# Exploring a minibinder interface on a DUF3576 protein

The target is a DUF3576 domain-containing protein from Paracoccaceae: MKMLFKHPLRFAPILALALAGCSGGLFKRADPNTLEPEGGYIEARIDSRTLVDSVTAISLSRTPGGLIVRATGLPPTQGYWDVGLARDRSDDVPNGTRRYRFVGRPPVDVSGNPIPATVGTATSRQVDAAVFIPDTELNELRQIIIVGAQGSRTARR

The starting design is an 89-residue minibinder: MSKDDYSEYESEYKPDEDDDYKKTVRGYANENGDLYIFETDEDDKYARVIILSGYSKKKQEKVFKKVIKNPLKYFNLPSKDKLYKELGL

The site spans several target strands and their neighboring loops. It includes a hydrophobic patch (I68, A129, A130, V131 and F132), a polar stretch at S61–T63, and arginines such as R49, R70 and R89. All structures and binding outcomes here are computed predictions, not measurements.

Each mutant is made from, and compared with, the working design, meaning the best so far. Replacements carry forward only where stated.

## The arginine-rich surface and the S61 strand

What does D44E + P78K do, given that binder D44 only grazes target A86 and R87, and binder P78 rests on target W81? Predicted affinity rises, and both replacements are kept. E44 forms salt bridges with target R87, R89 and R98, plus a backbone hydrogen bond with R87, while K78 touches target W81 and V108. Glutamate's extra length probably brings its charge within reach of the arginines, though either replacement could contribute.

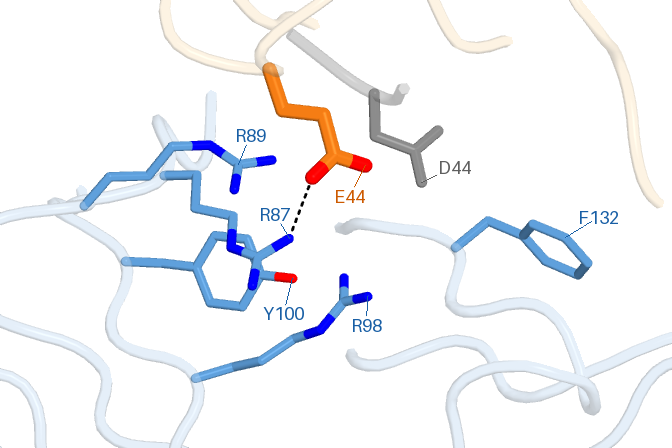
D44E, with the old side chain in gray, the new one in orange, and target R87, R89, R98, Y100 and F132 in blue. The close-ups each come from a single predicted structure, whose polar contacts are dashed; the description keeps to bonds found in a majority of the models.

Binder D43 and A47 use their backbones to hydrogen-bond with target R89 and R49, respectively, so how does D43N + A47S fare? Predicted affinity is essentially unchanged. Both bonds survive, as backbone bonds often can when side chains change. S47 adds a hydrogen bond to the backbone of target L85, perhaps offset by binder N30 losing target S61.

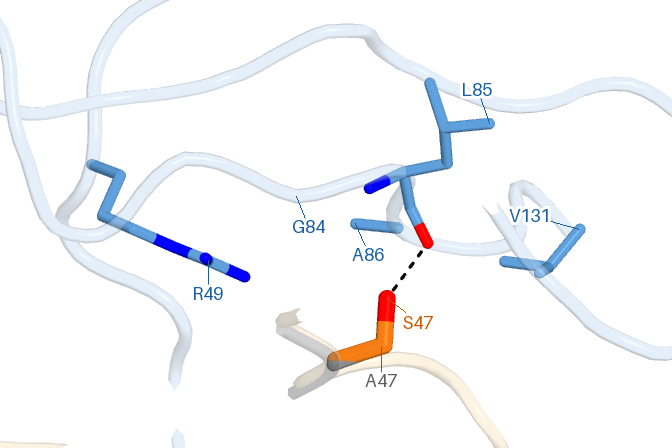
A47S beside target R49, G84, L85, A86 and V131.

What about D5K + N30D, where binder D5 has no lasting contact and N30 hydrogen-bonds to target S61? This mutant is predicted to bind more tightly and becomes the working design. D30 keeps that bond, and a shift brings binder D34 into a salt bridge with target R70 and binder D4 against target P64. These indirect gains may explain the result, but neither replacement can be credited alone.

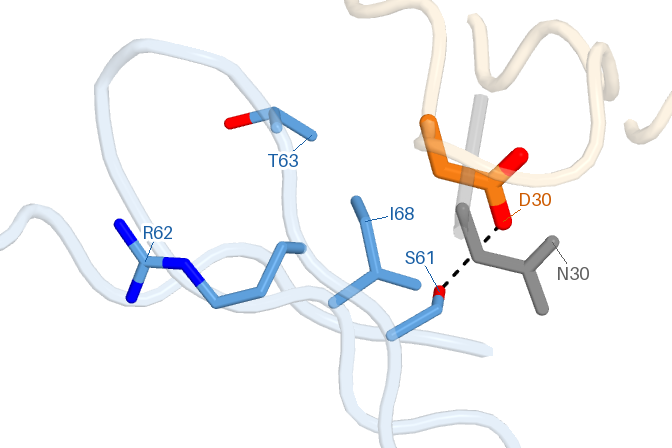
N30D with target S61, R62, T63 and I68.

Binder K3 skims target P64, and binder K78 now lies against target W81, V108 and G112, so what follows from K3E + K78P? Predicted affinity holds about level. E3 has no stable partner, while proline still meets W81 and V108 and adds a backbone hydrogen bond to W81. Lysine therefore seems dispensable here.

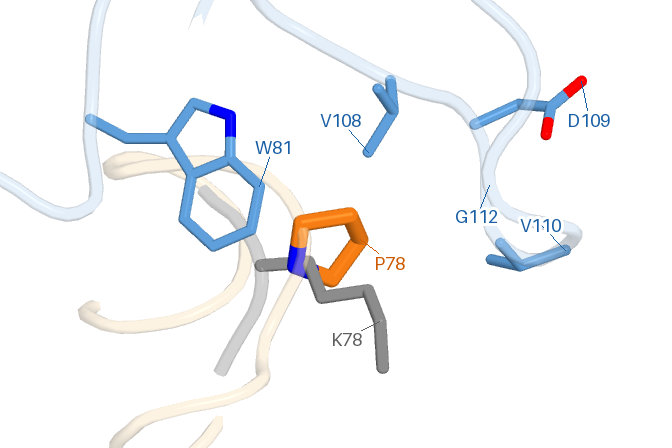
K78P near target W81, V108, D109, V110 and G112.

How does D43V + K65R behave, when binder D43 leans on and bonds to target R89, and binder K65 makes no regular contact? Predicted affinity falls. V43 hardly reaches R89, and neighboring E44 loses its backbone bond to target R87 and its salt bridge to R98. Since asparagine is tolerated at 43, the branched, nonpolar valine may be distorting the loop.

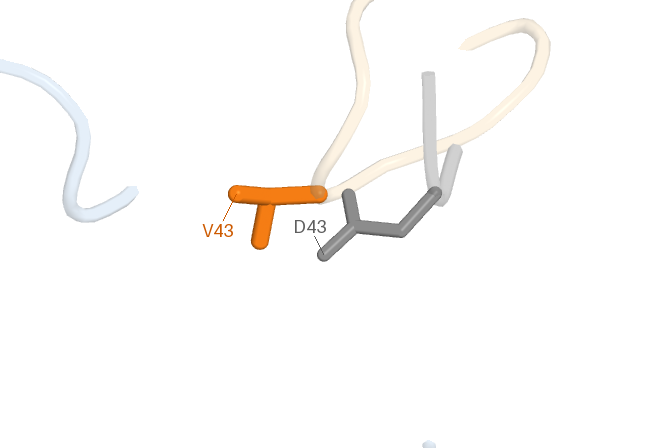
D43V, with the old binder overlaid on the new pose and no target residue close enough to draw.

## The hydrophobic patch and its flanking loops

Binder F38 covers target I68 and A130–F132, while binder R48 pairs with target D82, so what does F38L + R48Q change? Predicted binding stays much the same. L38 retains target V131 and F132, and Q48 hydrogen-bonds to D82. Binder Y28 and V49 pick up target I68 and A130, which may compensate for the smaller leucine.

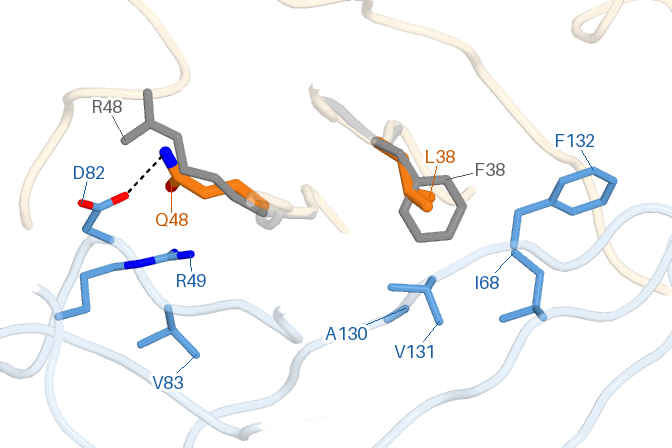
F38L + R48Q near target I68, D82, A130, V131 and F132, with the old binder overlaid on the new pose.

What happens with I51Q + K78P, when binder I51 sits against target R70, D128 and A129, and binder K78 against target W81, V108 and G112? Predicted affinity falls sharply. The binder adopts a different pose, with both new residues making only glancing contact. Because K78P is tolerated in the earlier pairing, the likelier cause is polar glutamine removing isoleucine's hydrophobic packing.

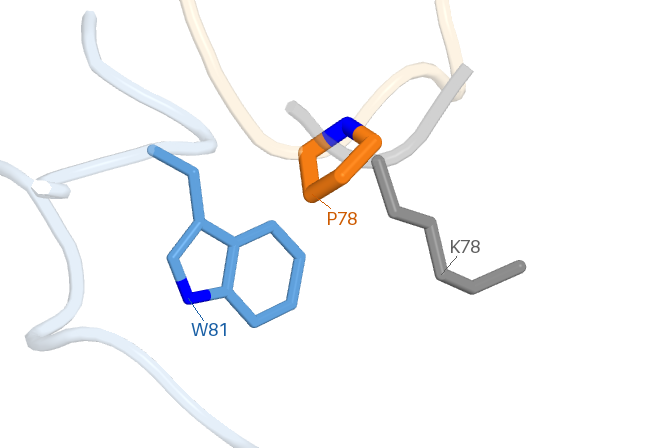
K78P and target W81, with the old binder superimposed on the new pose.

Binder E44 pairs with target R87 and R98, whereas binder F64 has no consistent contact, so where does E44K + F64W lead? The mutant is predicted to bind far more weakly. In its altered pose, K44 merely brushes target V131 and W64 finds no partner. Repulsion between lysine and the arginines is a plausible cause, although the bulky tryptophan may contribute.

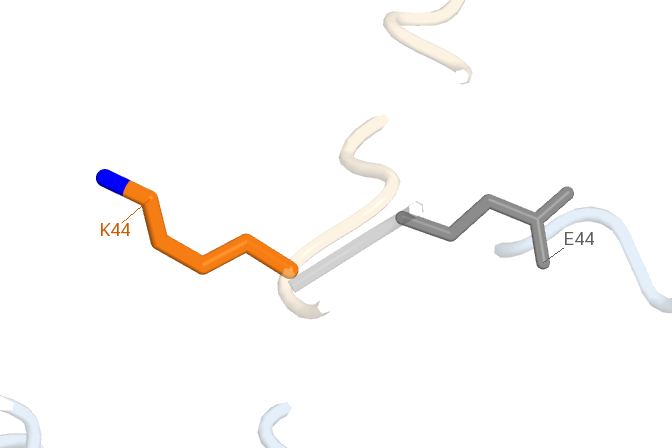
E44K, with the old binder laid over the new pose and no target residue within drawing range.

How does I51L + K78R affect those same contacts, around target A129 and W81 respectively? It is predicted to diminish binding. L51 keeps target R70 but loses D128 and A129, and binder Y36 loses its hydrogen bond to R70. R78 retains target W81 and bonds to the backbones of V108 and D109. Alongside the glutamine result, this suggests that isoleucine's shape matters as well as its hydrophobicity, though position 78 changes in both mutants.

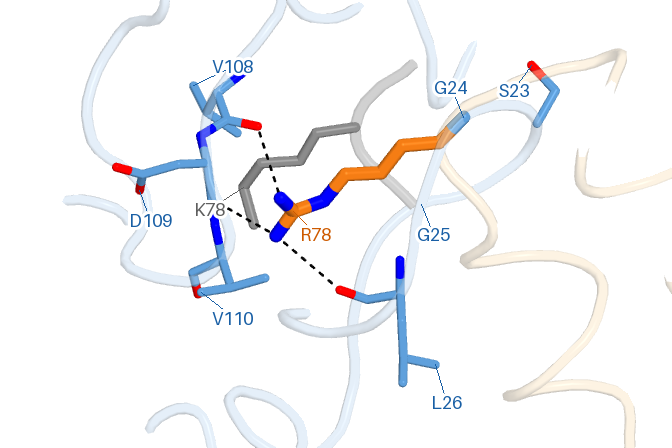
K78R with target S23–L26 and V108–V110.

What of N32D + V49S, where binder N32 grazes target S61 and binder V49 nestles against target A129? Predicted affinity decreases steeply, and the binder sits differently. D32 has no steady contact, and S49 only skims target D128–A130. Losing valine's nonpolar surface probably loosens the strand's hold on the patch, but the new charge at 32 could also matter.

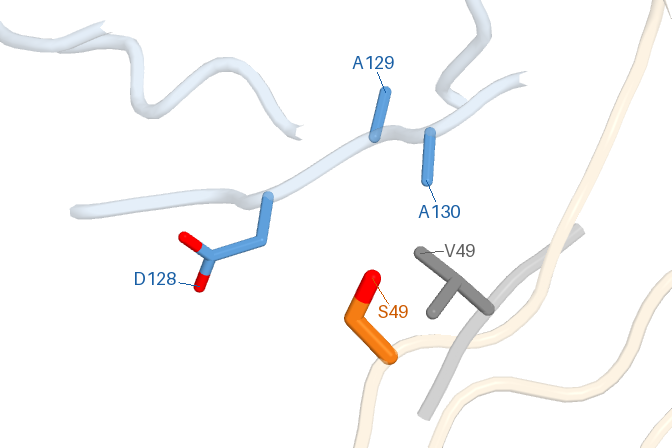
V49S beside target D128, A129 and A130, with the old binder overlaid on the new pose.

With binder E12 lacking a regular partner and D43 bonded to target R89, what does E12Y + D43V do? The pair is predicted to destabilize the complex. Y12 gains no lasting contact, V43 loses the bond, and binder E44 gives up its backbone bond and salt bridge to target R87. Both valine mutants disturb E44, strengthening the inference that position 43 supports the loop's shape.

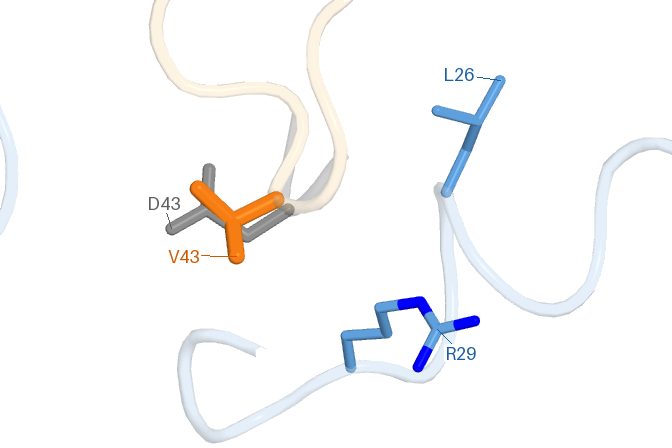
D43V with target L26 and R29, the old binder superimposed on the new pose.

## The rim and outlying loops

Binder E31 lies along target S61 and R62, bonding to R62 backbone to backbone, and binder K45 touches target R89, so how does E31K + K45Y fare? Predicted affinity decreases. K31 loses the backbone bond, and Y45 meets target R45 instead of R89. A positive charge beside R62 may be unfavorable, though the two effects cannot be separated.

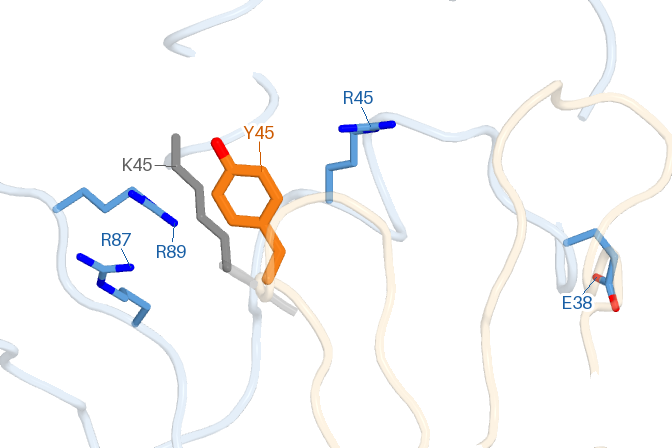
K45Y among target E38, R45, R87 and R89.

What comes of A29E + F64W, when binder A29 lightly touches target T63 and P64, and binder F64 has no steady partner? The mutant is predicted to bind more weakly. Contacts at both positions look much as before, but binder K45 loses target R89 and binder K78 loses target V108, while binder Y46 gains contacts. No clear cause emerges.

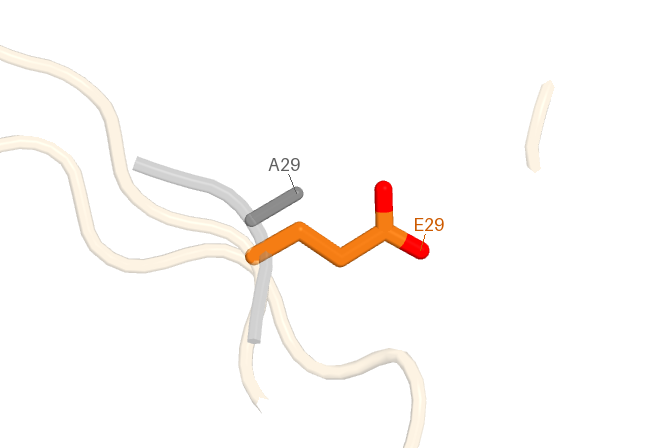
A29E, with the old binder overlaid on the new pose and no target residue near enough to show.

Neither K14 nor P15 of the binder consistently touches the target, so what does K14N + P15S do? Predicted affinity falls, and the pose changes. The new residues also lack stable contacts, leaving no direct explanation, although removing proline might loosen their loop.

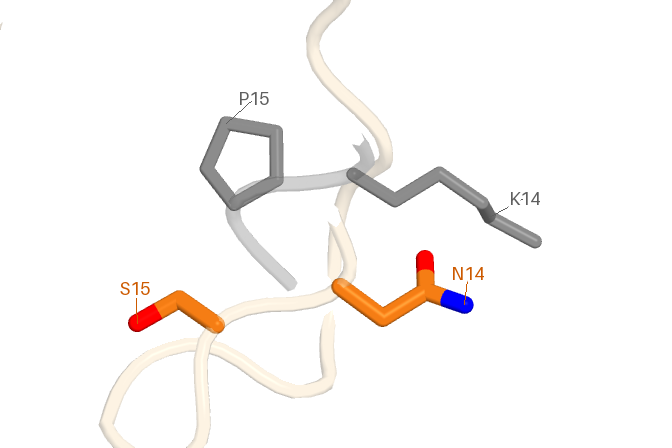
K14N + P15S, with the old binder laid over the new pose and no target residue within drawing range.

How about M1D + D41H, at two other binder loop positions without lasting target contacts? This pair is predicted to diminish binding. The binder docks differently, yet neither new residue engages the target, so local contacts do not account for the result.

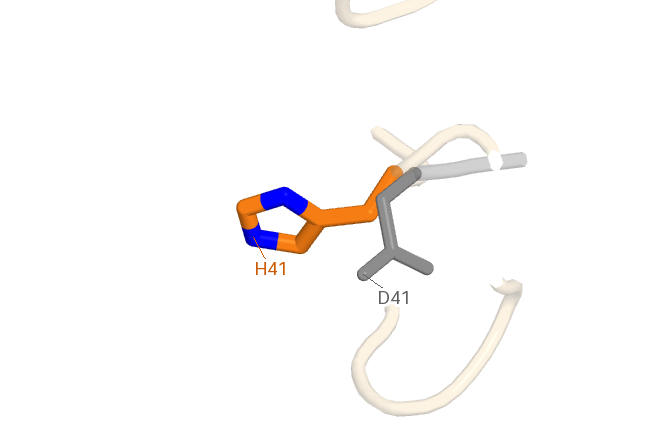
D41H, with the old binder superimposed on the new pose and no target residue close enough to draw.

## The whole interface

The best design overall carries D5K + N30D + D44E + P78K and is predicted to bind more tightly than the start, with a confidently modelled interface. Its sequence is: MSKDKYSEYESEYKPDEDDDYKKTVRGYADENGDLYIFETDEDEKYARVIILSGYSKKKQEKVFKKVIKNPLKYFNLKSKDKLYKELGL

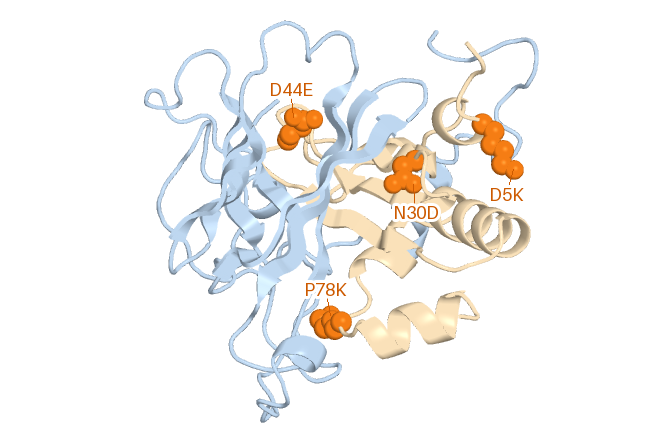
The final complex, with the target pale blue, the binder pale orange and side chains that differ from the start as orange spheres.

Because replacements come in pairs, the lessons for individual positions remain inferences. The predictions favor glutamate at binder position 44, facing target R87 and R98, supported by aspartate or asparagine at binder position 43. They also favor branched hydrophobic residues, binder V49 and I51, against the target strand around A129. On the polar flank, the favored design sets binder D30 and E31 against target S61 and R62, and binder D34 and Y36 against target R70.

The binder appears to have more freedom at 38 (phenylalanine or leucine), 47 (alanine or serine), 48 (arginine or glutamine) and 78 (lysine or proline). The predictions argue against lysine at 44 or 31, valine at 43, serine at 49, and glutamine or leucine at 51, and against assuming that loops without target contacts are free to change.